Ranking nanobody variants against a response regulator domain

The target is a response regulatory domain-containing protein from an unclassified member of the Elusimicrobiota, and the sequence used may be just one domain of it. The site combines a helical face with a neighbouring loop and the edge of a strand.

Target sequence: MPGNILIADDDQAMLRLYARIFTGSGYSITMASSFTEASGLIEANHYDLLITDLMLTDGLGTELIRLLEKKRADAKSLLVTGSSPAEAKMSRSGIVKYFEKPFKVEQFMAAVAKTLSA

Starting nanobody (VHH, 124 residues): QVQLQESGGGLVQAGGSLRLSCTTSGRLSSNVIYSWFRQAPGEEREFVGEIDSIDGSTYYADSVKGRFTISRDNAKNTFYLQMNSLKTEDTAVYYCAATDLPGFGAYIRVTEYWGQGTQVTVSS

Modelled complex:
């Protein structure tokens, strides 16, 4: 059950955390540290899941989700956020599962697997 | 082609110590997370600990924290798992892994390399 996952987060500590928790998972991981990088990857490649931070230095993760959905009607995404009530408001705007930082790794990985199998 | 080879596994009494080695060959970038995993029969593989090639920082699973130490000898292309105060529940096949994070301009393609495993058996 391989999956092609794109992760977008401008926080290097989070990118290293993702690298650690996805090691050995069987998923193929690509990480981008900006909206521009992630959007280019979405245009050029196929991804089964987008995991994105809400706030990227040069754009919004919710817009990355919309770009992916425009390319594929059955696109899957997870929104990860460490911020306050504004992000709760953003969770109402689509078919996205979101996680607040800090999150429990076991729960996050279960959500990833469930999202990919849906 | 990158290869990882574990060594140092064996039989040890509970309370004892054992040091595992993982020798790497082939081209890895300067940005690698070196890690140890283990798998007991009938269980899923579990994370043991890691060391970051950039700043040498380490992180350990709660089950081994304070008993196991990861270190690295860059000159020998080898990283280690020092296991102290061993318990019977530490019995498993231990695997080393290298997660290569080469920075190519604006993004990172993540590549994993795995050893074949070495058996550690802790007897009471």
């Amino acid at each position: 059950m391989p999956g092609n996952i794109l992760i977008a987060d401008d926080d290097q500590a989070m990118l290293r955390l993702y690298a650690r928790i996805f090691t050995g998972s069987g998923y193929s991981i690509t990480m981008a540290s900006s909206f521009t990088e992630a959007s280019g990857l979405i245009e050029a490649n196929h991804y089964d899941l987008l995991i994105t931070d809400l706030m990227l230095t040069d754009g919004l993760g919710t817009e990355l989700i919309r770009l992916l959905e425009k390319k594929r009607a059955d696109a899957k995404s997870l929104l990860v956020t460490g911020s306050s009530p504004a992000e709760a408001k953003m969770s109402r705007s689509g078919i996205v599962k979101y996680f607040e930082k800090p999150f429990k790794v076991e729960q996050f990985m279960a959500a990833v697997a469930k999202t990919l199998s849906a | 082609q990158v290869q990882l080879q574990e060594s140092g596994g064996g039989l040890v009494q509970a309370g004892g110590s054992l040091r595992l080695s993982c020798t790497t060959s082939g081209r890895l970038s300067s940005n690698v997370i070196y890690s140890w995993f283990r798998q007991a029969p009938g269980e899923e593989r579990e994370f043991v600990g890691e060391i970051d090639s950039i700043d040498g920082s380490t992180y350990y699973a709660d089950s081994v924290k304070g008993r196991f130490t990861i270190s690295r000898d860059n000159a020998k292309n080898t990283f280690y798992l020092q296991m102290n105060s061993l318990k019977t529940e530490d019995t498993a096949v231990y695997y080393c892994a290298a997660t290569d994070l080469p920075g190519f301009g604006a993004y990172i393609r993540v590549t994993e390399y795995w050893g074949q495993g070495t058996q550690v058996t802790v007897s009471s």

Numbering is sequential along each chain and follows no antibody scheme. Every structure and every effect on binding here comes from computation, not from experiment.

In the starting design, the binder's CDR1 and CDR2 meet target Arg16 and Arg20, its CDR3 runs along the target strand from Ile29 to Met31, and CDR3 and framework residues gather around target Thr23 and Gly24. Each mutant is made from, and compared with, the best design so far, called the incumbent.

Problem 1. What verdict would you give N31D with T99D for predicted binding?

Solution. Unfavourable; predicted binding goes down. In the incumbent, binder Asn31 in CDR1 hydrogen-bonds to target Arg16, and binder Thr99 in CDR3 to target Thr23. The mutant cannot be placed reliably on the target. A charge beside Thr23 may be costly to shield from water, but neither edit is tested alone.

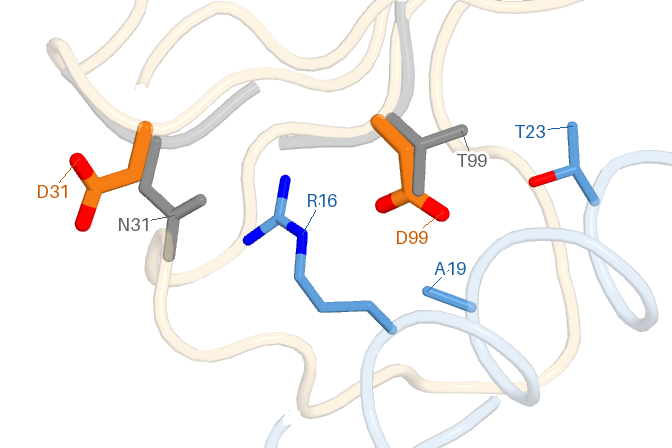
T99D and N31D are laid onto the earlier pose, with old side chains gray, new ones orange, and target Arg16, Ala19 and Thr23 blue. Only one of the repeated predictions is pictured each time, with dashes for its possible hydrogen bonds; only those that persist from model to model count as bonds in the text.

Problem 2. Is D52N with I108L a neutral change as far as predicted binding goes?

Solution. No, it's predicted to be detrimental. Binder Asp52 in CDR2 forms a salt bridge with target Arg16, while binder Ile108 in CDR3 rests against target Met31 and pairs with its backbone. Asparagine removes the charge and leucine moves a side-chain branch, but without a dependable model of the mutant, the cause stays open.

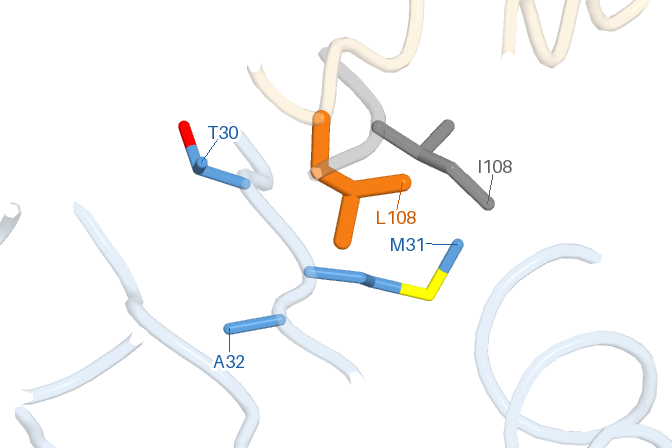
I108L is laid onto the earlier pose beside target Thr30, Met31 and Ala32.

Problem 3. Does the A106G and Y107H mutant enhance predicted binding?

Solution. Yes, it enhances predicted binding and becomes the incumbent. In CDR3, binder Ala106 lies against target Glu37, which Gly106 only grazes. Binder Tyr107 touches target Thr30 and Leu41, whereas His107 keeps just Leu41. Reduced contact does not explain the gain; perhaps smaller residues let the loop settle more comfortably.

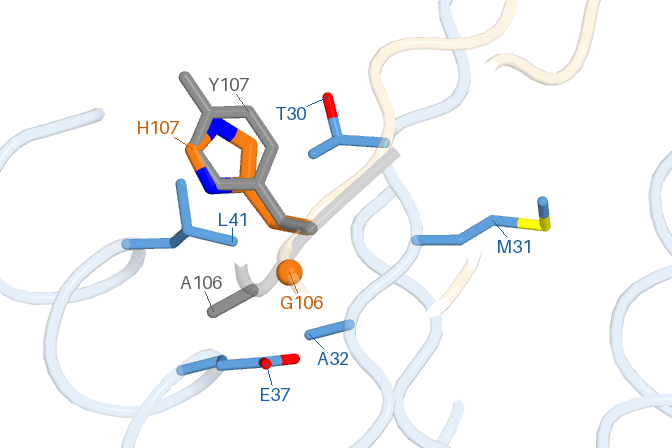
Y107H and A106G are shown with target Thr30, Met31, Glu37 and Leu41.

Problem 4. How would you judge D52F for predicted binding?

Solution. Neutral; predicted binding is about flat, so Asp52 stays. Binder Phe52 trades the salt bridge for packing against target Arg16, and that arginine gains a hydrogen bond from binder Ser57 while losing the one from binder Asn31. Aromatic rings often sit well against arginine, which may offset the lost charge pairing.

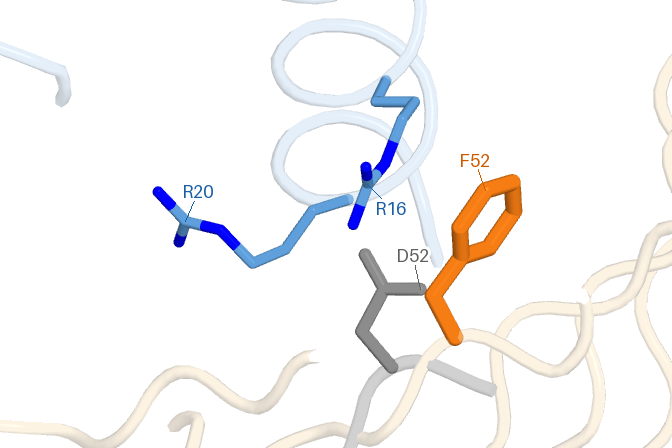
D52F is shown with target Arg16 and Arg20.

Problem 5. Is L101I neutral as far as computed binding goes?

Solution. Yes, it is computed to be roughly neutral, and Leu101 stays. Binder Leu101 in CDR3 covers target Ala19; isoleucine does the same and also reaches target Arg16. Either hydrophobic shape seems to suit this patch of helix, and the added contact brings no clear benefit.

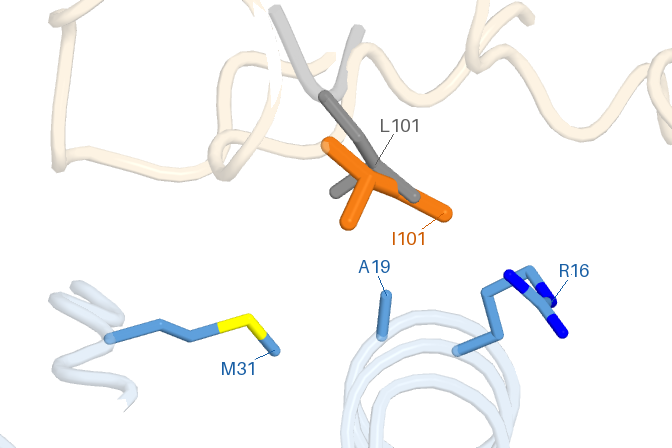
L101I appears beside target Arg16, Ala19 and Met31.

Problem 6. Is the D52E and I108L mutant expected to enhance binding?

Solution. No, it is expected to reduce binding. Binder Glu52 preserves the salt bridge to target Arg16. Binder Leu108 keeps the backbone hydrogen bond to target Met31 but stops packing against it. Elsewhere, binder Asn31, Arg45 and His107 lose touch with target Arg16, Gly24 and Leu41, respectively. These conservative edits apparently shift the fit, though their shares cannot be separated.

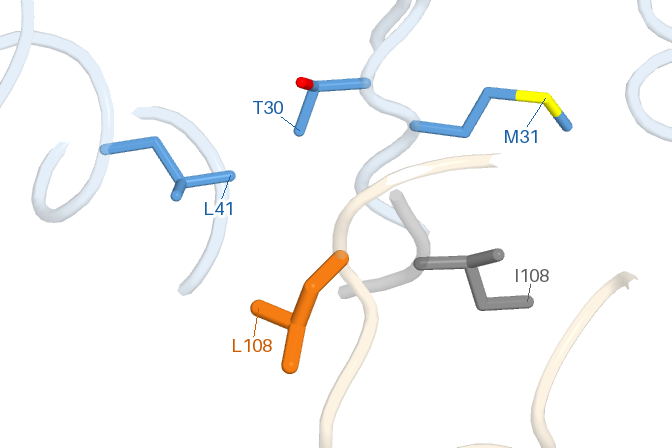
I108L is shown with target Thr30, Met31 and Leu41.

Problem 7. What verdict would you give F104N for modelled binding?

Solution. Neutral; modelled binding hardly moves, and the edit is not kept. Binder Phe104 in CDR3 only brushes target Gln12 and Arg16, and Asn104 makes no consistent contact. The ring probably contributes little to the interface.

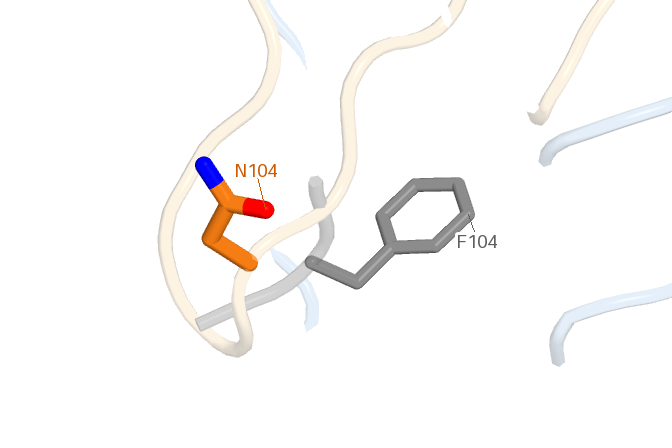
F104N is shown with the old binder laid onto the new pose and no target residue near enough to draw.

Problem 8. Is E50A with E112Q a neutral change for predicted binding?

Solution. No, it's predicted to be highly detrimental. Binder Glu50 in CDR2 lies along target Arg20 and forms a salt bridge with it. Binder Glu112 in CDR3 sits against target Thr23 and hydrogen-bonds to the backbone of target Gly24. The mutant lacks both carboxylates and has no trustworthy pose. Either lost charge could be responsible.

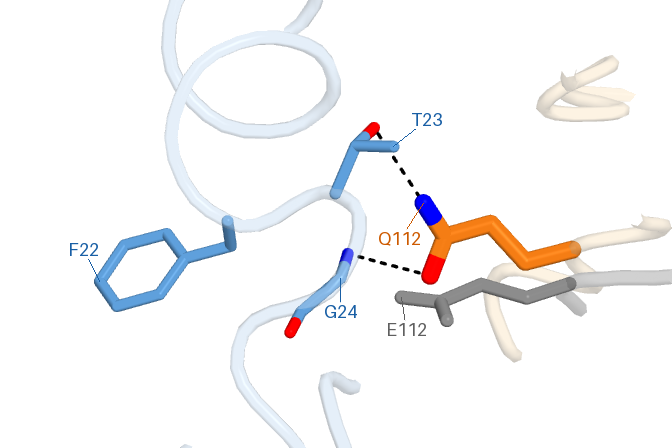
E112Q appears beside target Phe22, Thr23 and Gly24.

Problem 9. Does the L101S mutant enhance computed binding?

Solution. No, it greatly reduces computed binding. Small, polar serine replaces the binder leucine that covers target Ala19, and no convincing complex emerges. Since isoleucine is tolerated, this single edit suggests that position 101 needs hydrophobic bulk.

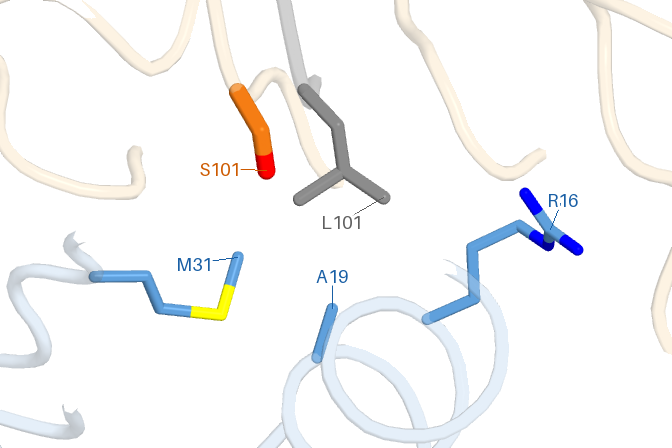
L101S is shown with target Arg16, Ala19 and Met31.

Problem 10. What is your verdict on T99I with I108L for predicted binding?

Solution. Very unfavourable; predicted binding falls sharply. Binder Ile99 touches target Thr23 but cannot make threonine's hydrogen bond. Binder Leu108 here retains both packing and backbone pairing with target Met31, while binder Arg45 loses its bond to the backbone of target Gly24. The missing hydroxyl at 99 is a plausible cause, although I108L may contribute.

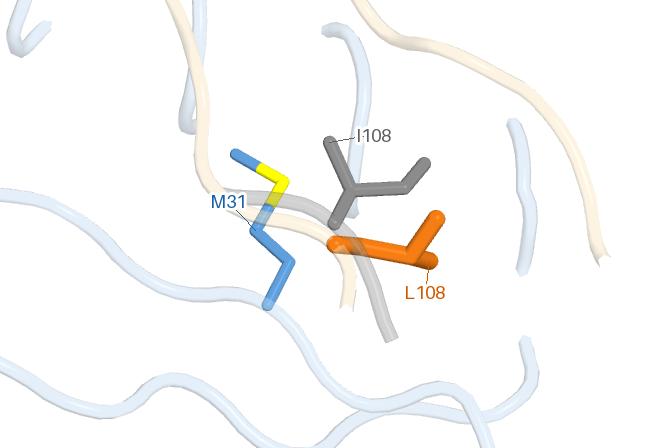
I108L is shown next to target Met31.

Problem 11. Is I108L with E112A neutral as far as modelled binding goes?

Solution. No, it's severely detrimental in the model. Alanine cannot reproduce the hydrogen bond from binder Glu112 to target Gly24, and it offers target Thr23 less surface. The mutant's placement is uncertain, so whether binder Leu108 still meets target Met31 is unknown. Both positions have featured in earlier setbacks, neither on its own.

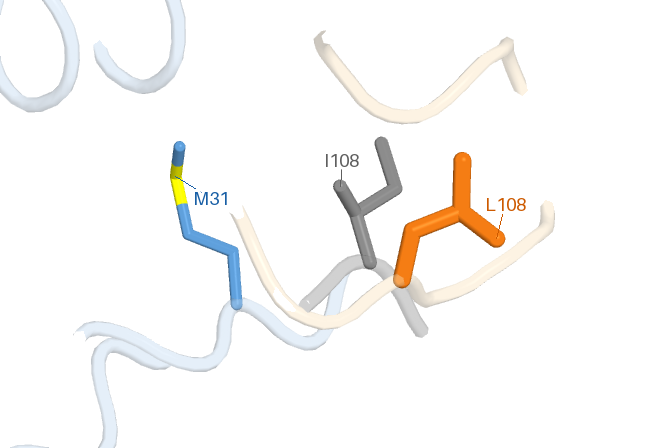
I108L appears alongside target Met31.

Problem 12. Does the H107Y and E112T mutant enhance predicted binding?

Solution. No, it reduces predicted binding steeply, leaving no reliable pose. Binder His107, which touches target Leu41, reverts to a tyrosine that the starting complex accommodates. Suspicion therefore falls more on binder Thr112, which is uncharged and probably too short to reach the backbone of target Gly24.

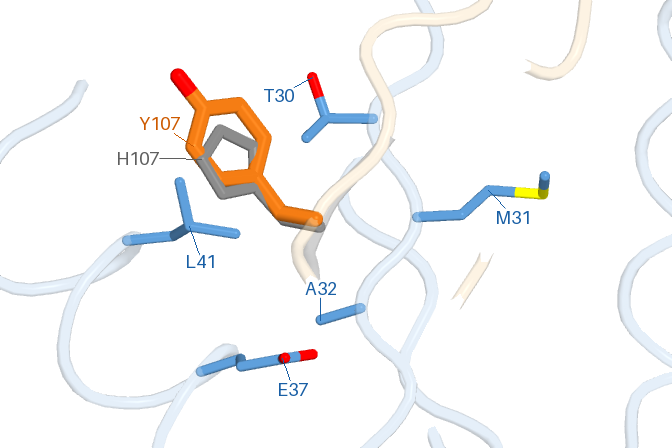
H107Y is shown with target Thr30, Met31, Glu37 and Leu41.

Problem 13. How would you judge I33L with E112N for computed binding?

Solution. Very unfavourable; computed binding goes far down. Binder Ile33 in CDR1 lies just within reach of target Arg16 and Ala19, and the mutant's contacts cannot be read with confidence. Asparagine is shorter than binder Glu112 and lacks its charge. Every replacement at 112 accompanies a large loss, suggesting that the bond to target Gly24 matters, though a second edit is always present.

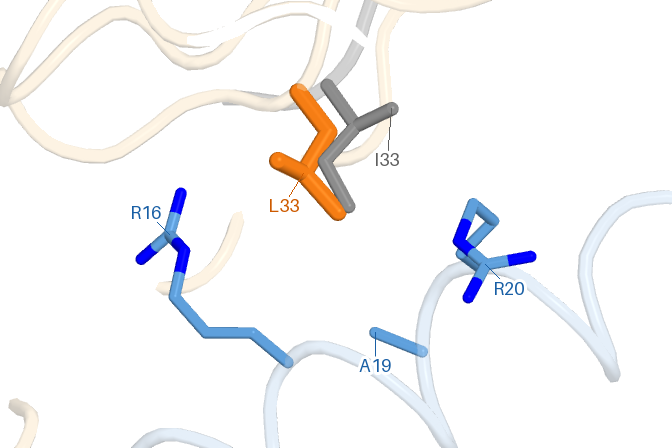
I33L appears beside target Arg16, Ala19 and Arg20.

Problem 14. Is I33K with D52S a neutral change for predicted binding?

Solution. No, it's predicted to be strongly detrimental. Binder Lys33 brings a positive charge near target Arg16, just as binder Ser52 removes the acid that pairs with it. Repulsion is a reasonable inference, but there is no credible pose to confirm it.

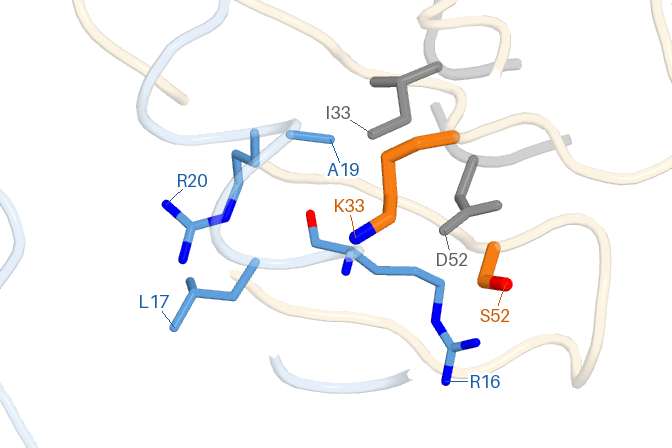
I33K and D52S are shown with target Arg16, Leu17, Ala19 and Arg20.

Problem 15. Is the I33R and G106K mutant expected to enhance binding?

Solution. No, it is expected to bind far less well, and its position on the target is unresolved. Binder Lys106 might attract nearby target Glu37, but it adds bulk where glycine leaves room. Binder Arg33 puts a large positive group near target Arg16. Crowding or repulsion could account for the loss.

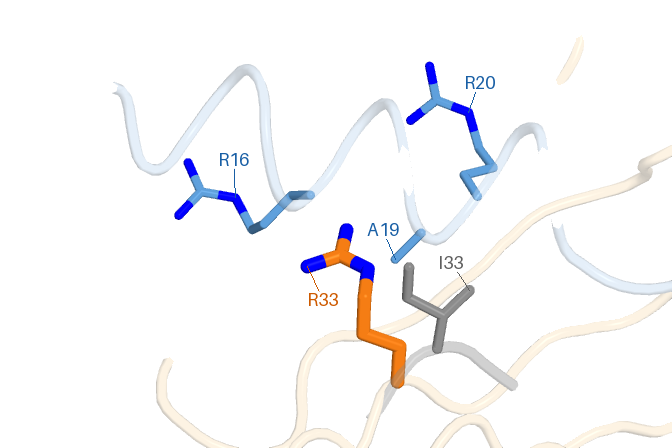
I33R is shown with target Arg16, Ala19 and Arg20.

Problem 16. What verdict would you give D52Y for predicted binding?

Solution. Favourable; predicted binding goes up, and this mutant becomes the incumbent. Binder Tyr52 leans on target Arg16 while binder Asp55 takes over the salt bridge. The gain comes despite lost hydrogen bonds from binder Asn31 to target Arg16 and from binder Arg45 to target Gly24. Phenylalanine is merely neutral here, so tyrosine's hydroxyl may suit these polar surroundings, although no specific bond to it is evident.

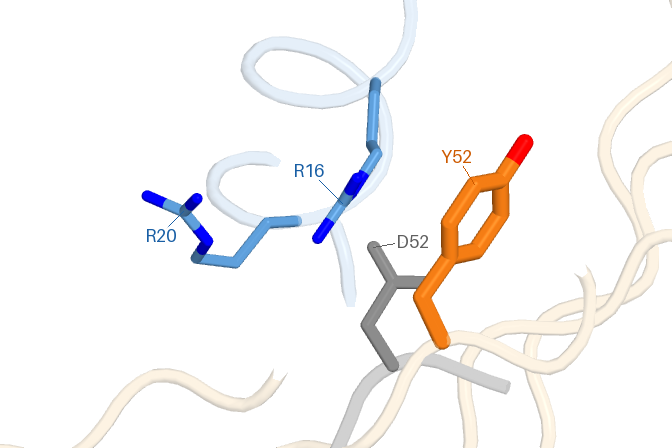
D52Y appears beside target Arg16 and Arg20.

Problem 17. Is T99H with H107K neutral as far as computed binding goes?

Solution. No, it's computed to be very detrimental, and no firm pose results. Bulky histidine replaces binder Thr99, the hydrogen-bond partner of target Thr23, and charged lysine replaces binder His107 against target Leu41. The result fits a need for threonine at 99, but either edit could do harm.

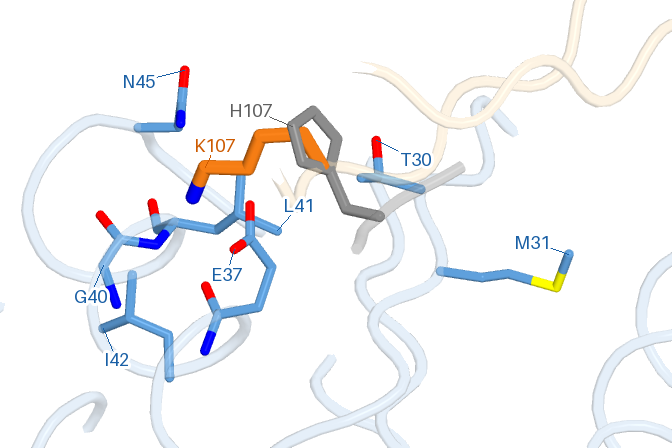
H107K is laid onto the earlier pose near target Thr30, Met31, Glu37 and Leu41.

Problem 18. Does the L101F and G105E mutant enhance predicted binding?

Solution. Yes, it enhances predicted binding, and both CDR3 edits are kept. Where binder Leu101 covers target Ala19, Phe101 spans target Leu15, Arg16, Ala19 and Met31. Binder Glu105, like the glycine before it, only skims target Glu37. Binder Ile33 now meets target Arg20, binder Glu50 replaces Asp55 in bridging to target Arg16, and binder Ile108 stops packing against target Met31. The ring's broader hydrophobic coverage is the likelier source of the gain, though no mutant isolates it.

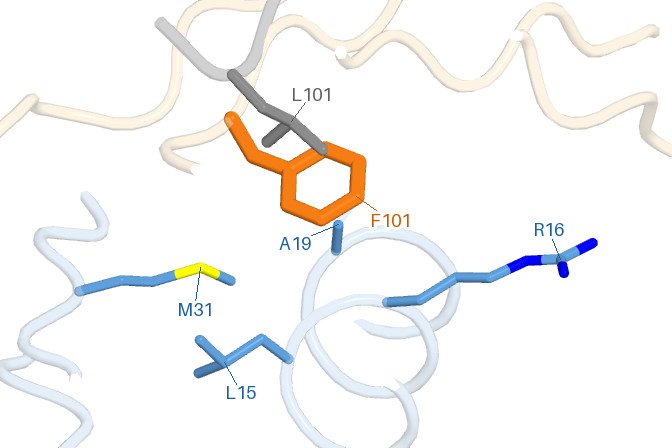
L101F is shown with target Leu15, Arg16, Ala19 and Met31.

The best design overall carries D52Y, L101F, G105E, A106G and Y107H. Its predicted binding is far better than that of the start, and its interface is modelled with moderate confidence.

Best sequence: QVQLQESGGGLVQAGGSLRLSCTTSGRLSSNVIYSWFRQAPGEEREFVGEIYSIDGSTYYADSVKGRFTISRDNAKNTFYLQMNSLKTEDTAVYYCAATDFPGFEGHIRVTEYWGQGTQVTVSS

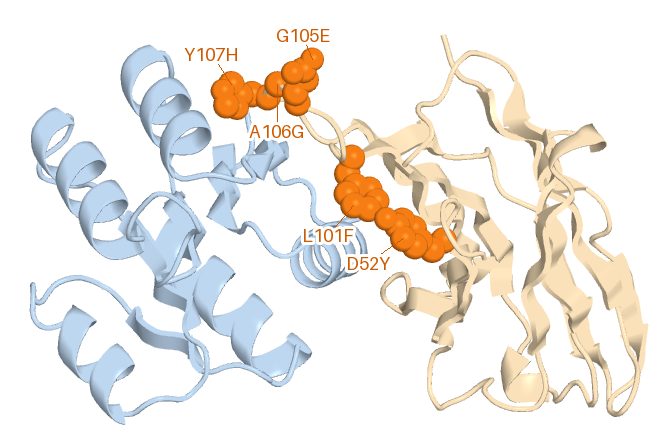
The whole final complex is shown with the target pale blue, the binder pale orange, and side chains that differ from the start as orange spheres.

On the target helix, the predictions favour hydrophobic bulk at binder position 101, over target Ala19: leucine and isoleucine are comparable, the best design has phenylalanine, and serine fares very badly. Around target Arg16 and Arg20, they favour aromatic packing combined with an acid, supplied by binder Tyr52, Tyr59, Phe47 and Glu50, with nonpolar Ile33 and a hydrogen bond from Ser57 alongside.

At target Thr23 and Gly24, the predictions favour keeping the small hydroxyl side chain of binder Thr99 and the long acid of binder Glu112, although that evidence comes from paired edits. Binder Phe37 and Trp114 also cover this loop, while binder Val110 pairs with the backbone of target Ile29 and joins binder Pro102 against target Met31; these positions are untested.

Binder Gly106 and His107 are favoured as a pair, and position 104 appears tolerant. The changes to avoid, as far as the predictions go, are a small polar residue at 101, a positive charge at 33, and replacement of Glu50, Thr99 or Glu112. Leucine at 108 also warrants caution, since it appears only in losing combinations.